A binder to this META domain-containing protein from Prevotellamassilia has to hold on to a site made mostly of beta strands, where small nonpolar patches lie among polar and charged side chains. Covering such a surface takes water away from polar groups, so the binder must supply hydrogen-bond partners as well as a matching shape. The structures here are computed, and every gain or loss in binding is likewise a prediction, with no measurement behind it.

The target sequence: MKSIFLTLLSLGLLTACSASRSAYTLGGEWDVVNLNGTAITPDSTNTPWLGFNLNEGQVYGYTGCNQLNGGLDAKALFDGKASFDRIAMTQRLCPDSRYEKLLIETLGKVTGVKTDKKQIKLLDKEGKEIMTLKKRK

The starting design, an 83-residue minibinder: MDDYVVVPMNLRILEKGKPPYNVPFYVVYKKDKYDPDNPFKYMRVEIVPDDLDERYTKEDILKMSKEELEELIKKGRKILGLR

Modelled complex:
Amino acid sequence: MKSIFLTLLSLGLLTACSASRSAYTLGGEWDVVNLNGTAITPDSTNTPWLGFNLNEGQVYGYTGCNQLNGGLDAKALFDGKASFDRIAMTQRLCPDSRYEKLLIETLGKVTGVKTDKKQIKLLDKEGKEIMTLKKRK
Amino acid sequence: MDDYVVVPMNLRILEKGKPPYNVPFYVVYKKDKYDPDNPFKYMRVEIVPDDLDERYTKEDILKMSKEELEELIKKGRKILGLR
């Protein structure tokens, strides 16, 4: 009886800690390295990236041309859910803006998130990986 | 205040289920974070609203106390759905 109680309590606590720790790895700034099947080579000031500020509930970033900001539901991230329903974006015209439209369209399709080693995968409603993020630096 | 750069911007709002629309904002940078050659690359959350109920001039923003400016930034963050 005592060993069974201790085992059950330990398993429950470990499960909760694992879930919290997985969501914790989403914070910080991340290069977009795959965008709906298009590979992106990060090597210049035109590389798109996203930042997640979990304490402020904010997504922010750079499309390769314009800066963006939006809300982020940190509680939903613990459940593997993500949504980018409102994004504010600057309106600069750039010589090279090839990724901007695809990034914005892809963000609008996101419903889920998972971490895979050193990467973040953003998922559509069917569970398809539509964006891959790699930690900046 | 001399410590800030205030940049008027017309931000495009992309909201699910709505057509895109534009909202005027004042983006407020600390001077050491403003790059005039690339002002949009490092923008974070220093946004002051002037879109729905009140309109502020650049002069109005520059005359504010630090506490007044911080309250305006909080309102702008709420309009964008930020904390």

At the start, the binder's first strand runs alongside the target, with the backbones of binder R12, L14 and K16 hydrogen-bonded to those of target M89, I87 and D85. Binder F40 reaches from a loop to target Q67 and T90, and the second helix and tail add contacts around target E56, Q58 and R86. Each trial alters the template, the best design so far, and is compared with it. Substitutions always refer to binder positions.

Trial 1 changes N to D at position 38, in a loop, and computed binding stays about level. N38 has no steady contact with the target, while D38 just grazes target R92. Elsewhere, binder Y21 gains a hydrogen bond to target R86. A carboxylate could suit a nearby arginine, but no salt bridge appears, and the substitution is not kept.

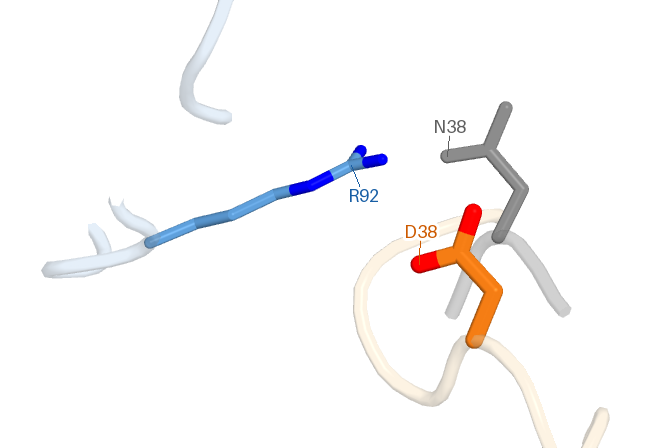
N to D at position 38 near target R92, with the old side chain gray, the new one orange and target residues blue. Each close-up shows one of several predicted models, with close polar atoms joined by dashes; a bond that most other predictions lack is treated as absent in the text.

Trial 2 combines L to F at position 11, M to F at position 43 and R to K at position 83. The variant ranks about even with the template. On the first strand, F11 covers target A88 as well as the T90 that leucine touches. Loop residue F43 lies against target N69 and makes a backbone hydrogen bond to it, where methionine only brushes past, and the terminal K83 settles closer against target E56. The added contact brings no net benefit, so the template stands.

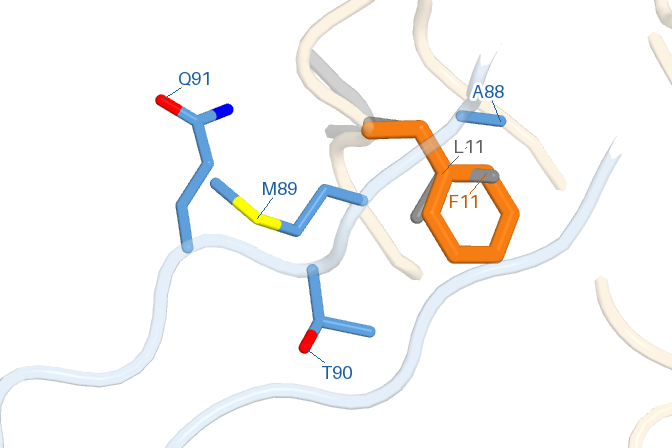
L to F at position 11, with target A88, M89, T90 and Q91.

In trial 3, L to I at position 14 leaves predicted binding essentially unchanged. Isoleucine preserves the backbone pairing with target I87 and rests on target M89 and I104, as leucine does. This nonpolar patch apparently accepts either isomer, and leucine stays.

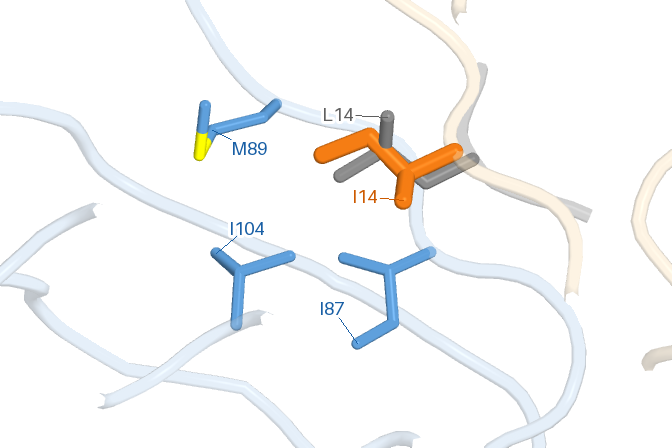
L to I at position 14, with target I87, M89 and I104.

Trial 4 tries L to Q at position 82, in the tail, and scores on a par with the template. Leucine sits against target Q58 and G70. Glutamine keeps the Q58 contact, lets go of G70 and hydrogen-bonds to target N69. Trading nonpolar contact for a polar one seems an even exchange among these amide side chains, and it is not carried forward.

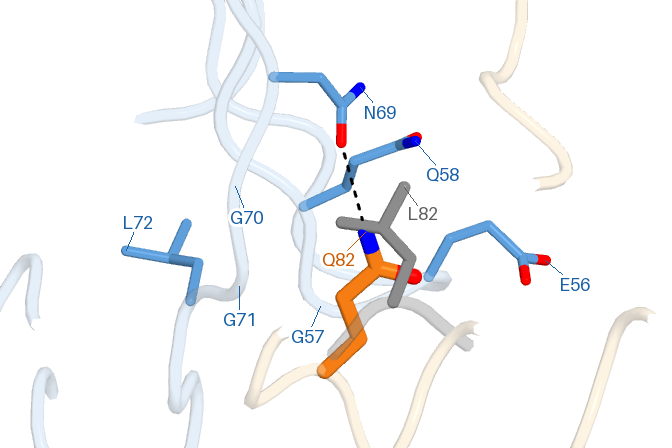
L to Q at position 82, with target residues including Q58, N69 and G70.

Trial 5 makes the substitutions I to V at position 13, L to P at position 14 and K to Y at position 16. This variant is predicted to bind far more weakly and is discarded. It cannot be placed on the target with confidence, so only the old contacts are informative. I13 touches target A88, L14 pairs with target I87, and K16 adds a salt bridge to its backbone pairing with target D85. Proline lacks an amide hydrogen and fits poorly within a strand, while tyrosine cannot supply lysine's charge. Disrupted pairing is a plausible cause, though no substitution is tested alone.

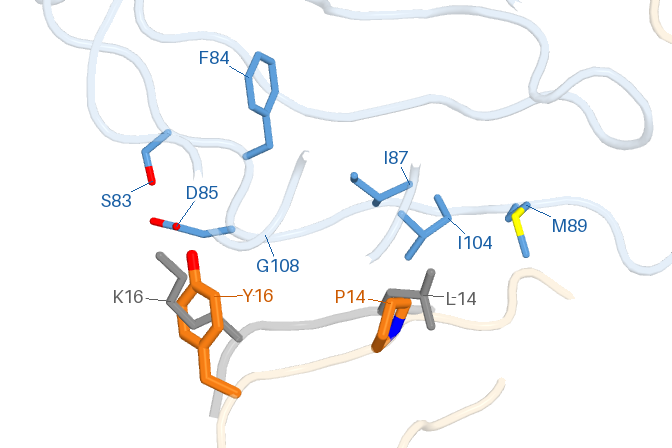
L to P at position 14 and K to Y at position 16, with the variant laid onto the earlier design's pose beside target residues including D85, I87, M89 and I104.

With F to T at position 40, trial 6 is neither a better nor a poorer predicted binder. The smaller threonine still meets target Q67 and T90, and it adds a hydrogen bond to target R92, which may make up for the lost ring. The template keeps phenylalanine.

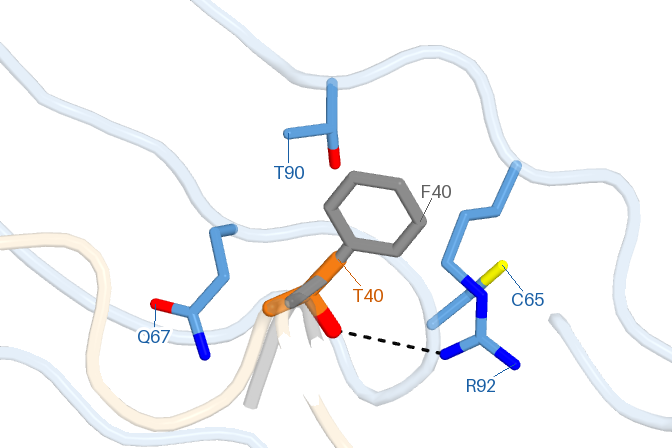
F to T at position 40, with target C65, Q67, T90 and R92.

Trial 7 brings together N to Y at position 22, F to Y at position 40 and M to L at position 43, and the ranking hardly moves. On the second strand, Y22 leans on target Q91 in place of asparagine's hydrogen bond to it. Y40 retains the contacts with target Q67 and T90, and L43 makes fuller contact with target N69 than methionine does. These exchanges may each be neutral or may cancel out, and none is adopted.

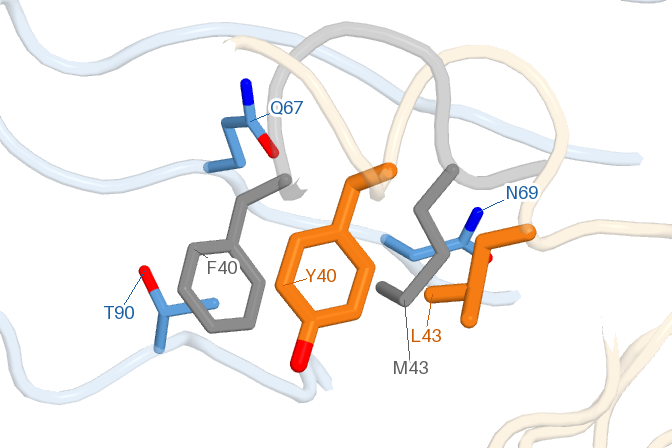
F to Y at position 40 and M to L at position 43, with the old binder laid onto the new pose beside target Q67, N69 and T90.

Trial 8 substitutes R to P at position 12, and computed binding goes down sharply. R12 pairs its backbone with target M89 and lies against target Q91, whereas the proline variant has no reliable bound position. This time proline is the only change. Its ring removes the backbone hydrogen-bond donor and restricts the chain's shape, which probably spoils the pairing between the proteins. Arginine is retained.

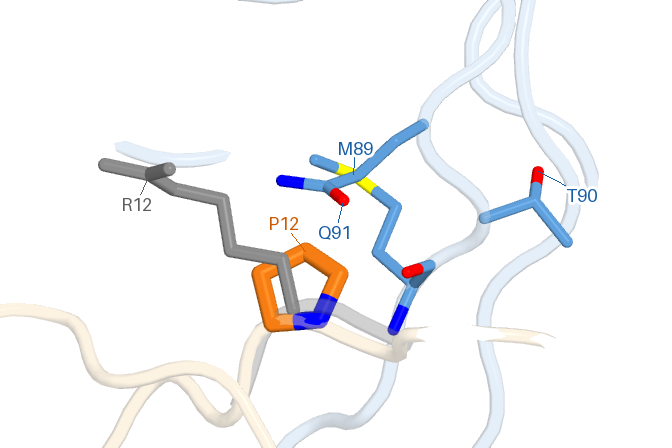
R to P at position 12, with target M89, T90 and Q91.

In trial 9, K to E at position 41 makes no real difference to predicted binding. In this template the loop lysine has no lasting target contact. E41 gains a hydrogen bond to target Q67, but through its backbone, so the reversed charge finds no evident partner. The template is unchanged.

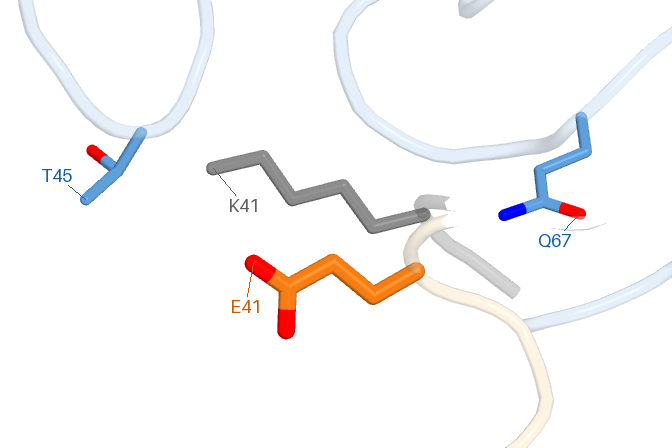
K to E at position 41, with target T45 and Q67.

Trial 10 changes V to L at position 27, on the second strand, and is predicted to bind more tightly. Neither side chain makes steady contact with the target. The differences appear elsewhere: binder N38 now rests on target W49, the backbone of binder F40 hydrogen-bonds to target Q58, and binder L80 leaves target A88. The longer side chain may adjust the binder's own packing and so reseat the loop around position 40, although that link is an inference. This variant becomes the template.

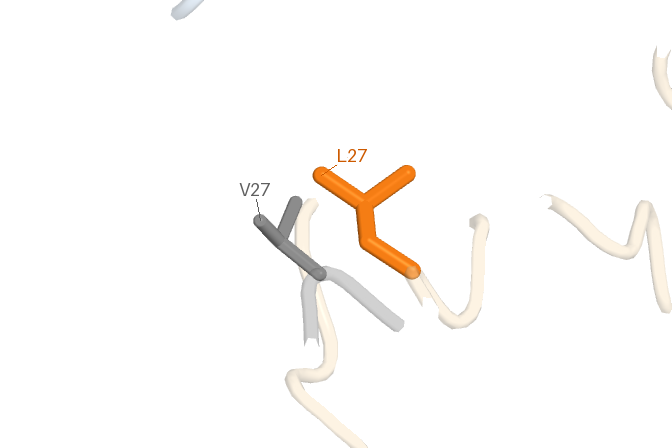
V to L at position 27, with no target residue close enough to be drawn.

Trial 11 applies N to Y at position 22, K to S at position 41 and R to N at position 77, and it scores below the new template. K41 now forms a salt bridge with target E29 and lies on target Y60, while R77, on the second helix, pairs with target E56. The short, neutral replacements lose all of this. Y22 again swaps a hydrogen bond for packing on target Q91. Binder N38 also leaves target W49, though binder K16 gains polar contacts with target S83 and D85.

The lost charge pairs could explain the decline, but their share cannot be separated from the rest. K41 was dispensable in trial 9, when it had no partner, so any value it has likely depends on how its loop sits. The variant is dropped.

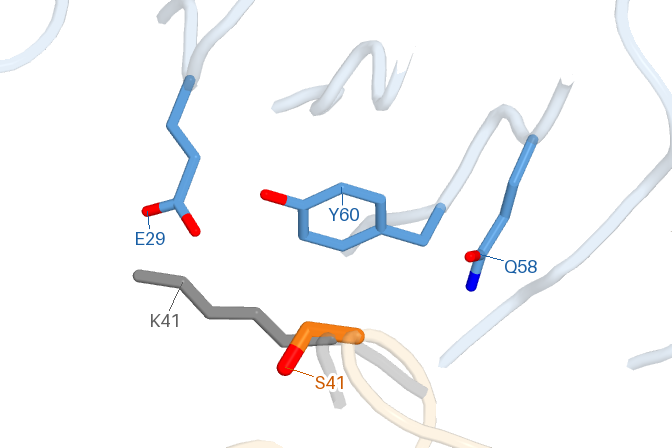
K to S at position 41, with target E29, Q58 and Y60.

Trial 12, D to N at position 50, ranks alongside the template. Neither form of this loop residue engages the target, which is consistent with its charge mattering little. Aspartate stays.

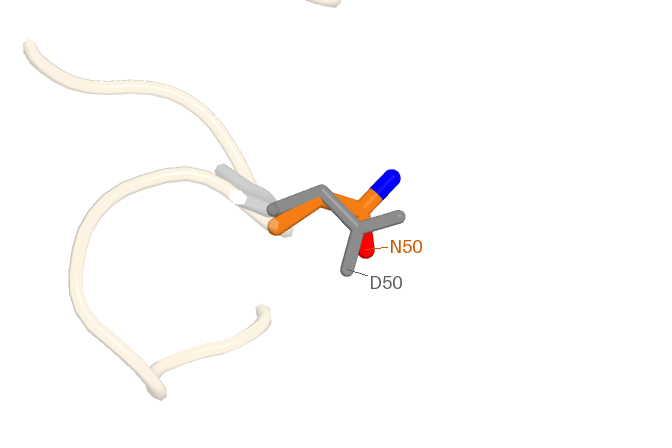
D to N at position 50, with no target residue near enough to show.

Trial 13 joins L to W at position 11, L to V at position 14 and I to E at position 79. The result is a much poorer predicted binder, with no trustworthy placement on the target. In the template, L11 covers target A88 and T90, L14 reaches target M89 and I104, and the backbone of I79, on the second helix, hydrogen-bonds to target R86. Tryptophan may be too bulky where phenylalanine was tolerated, valine may be too short where isoleucine sufficed, and glutamate may unsettle the helix's packing. Any of these could be responsible, and all are left behind.

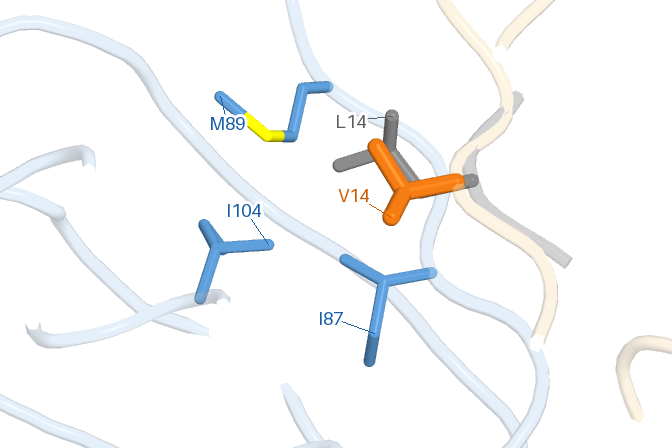
L to V at position 14, with target I87, M89 and I104.

Trial 14 introduces F to N at position 40, R to E at position 44 and G to Y at position 81, and it ranks lower. F40 by now spans target Q67, L68, N69 and T90 and has its backbone bond to Q58, whereas N40 merely skims Q67. On the third strand, R44 has a salt bridge with target E56, which the like-charged E44 cannot keep. Y81 gains contact with target Q58 and G70, but the binder shifts as a whole, taking its L14 off target M89 and its N38 off target W49.

Threonine served at position 40 in the earlier template, so losing the ring need not be the cause on its own. The charge reversal or the bulk replacing glycine may contribute, and the template stands.

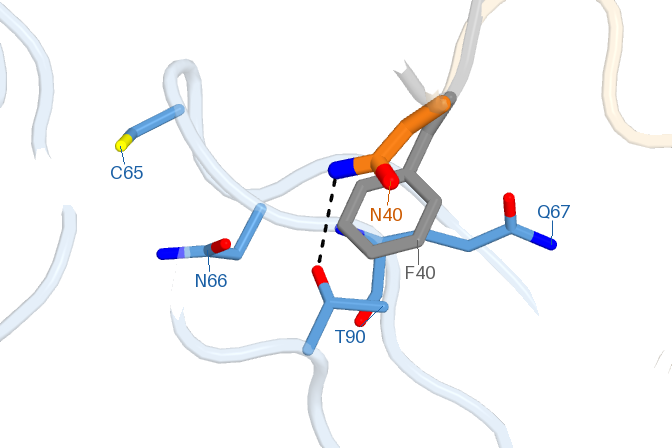
F to N at position 40, with the old binder laid onto the new pose beside target C65, N66, Q67 and T90.

Trial 15 combines V to A at position 28, V to M at position 45 and I to V at position 73, and computed binding goes up by a large margin. The positions lie on the second strand, third strand and second helix, and none has a steady target contact before or after. Contacts therefore do not explain the gain. Two smaller side chains and a longer, flexible one might repack the binder favorably, but none can be credited individually. All three enter the template.

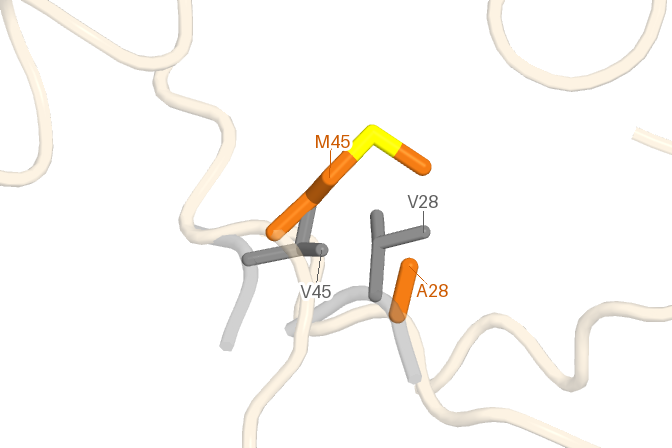
V to A at position 28 and V to M at position 45, with no target residue within drawing range.

Trial 16 makes D to K at position 2, V to A at position 23 and L to G at position 52, and it scores far below the template. These residues, on the second strand for position 23 and in loops for the others, also make no steady target contact in either form. With no explanation from their contacts, one possibility is that trimming nonpolar side chains and adding a flexible glycine loosens the fold. The charge reversal could matter too. The substitutions are rejected.

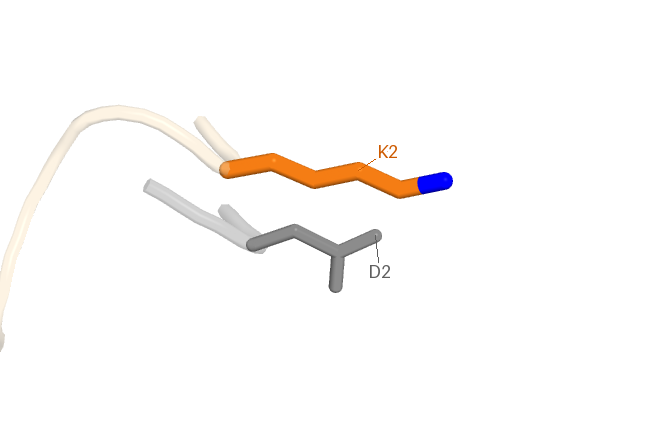
D to K at position 2, with no target residue close enough to appear.

The best design overall is the one from trial 15, carrying L27, A28, M45 and V73. It ranks far above the starting design, and its interface is modelled with confidence.

The final sequence: MDDYVVVPMNLRILEKGKPPYNVPFYLAYKKDKYDPDNPFKYMRMEIVPDDLDERYTKEDILKMSKEELEELVKKGRKILGLR

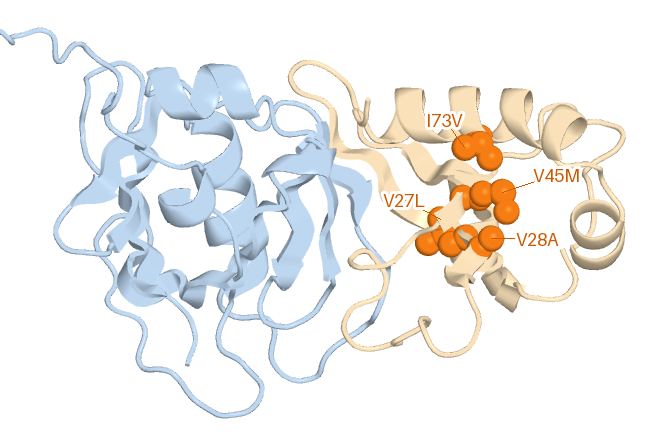
The whole final complex, with the target pale blue, the binder pale orange and the side chains that differ from the start shown as orange spheres.

For this target, the predictions favor an unbroken binder strand whose backbone at positions 12, 14 and 16 pairs with target M89, I87 and D85. Position 14 suits leucine or isoleucine against target M89 and I104, and nonpolar residues at 11 and 13 cover target T90 and A88. Polar partners flank this strand in the final model, with binder E15 and Y21 meeting target R86, and binder N22 meeting target Q91.

The loop at binder positions 37 to 41 supplies the other main contact area. N38 rests on target W49, F40 spreads over target Q67 to N69 and T90, and the positive K41 meets target E29 and Y60. Tyrosine and threonine also serve at position 40 in the starting design.

The predictions argue most clearly against proline in the pairing strand and, less firmly, against stripping basic residues that face target E29 and E56. Extra surface contacts alone bring little, and every retained substitution lies away from direct contact with the target. That suggests preserving the strand and loop while tuning the nonpolar residues that support them, with care, since changes away from the interface can also lower predicted binding steeply.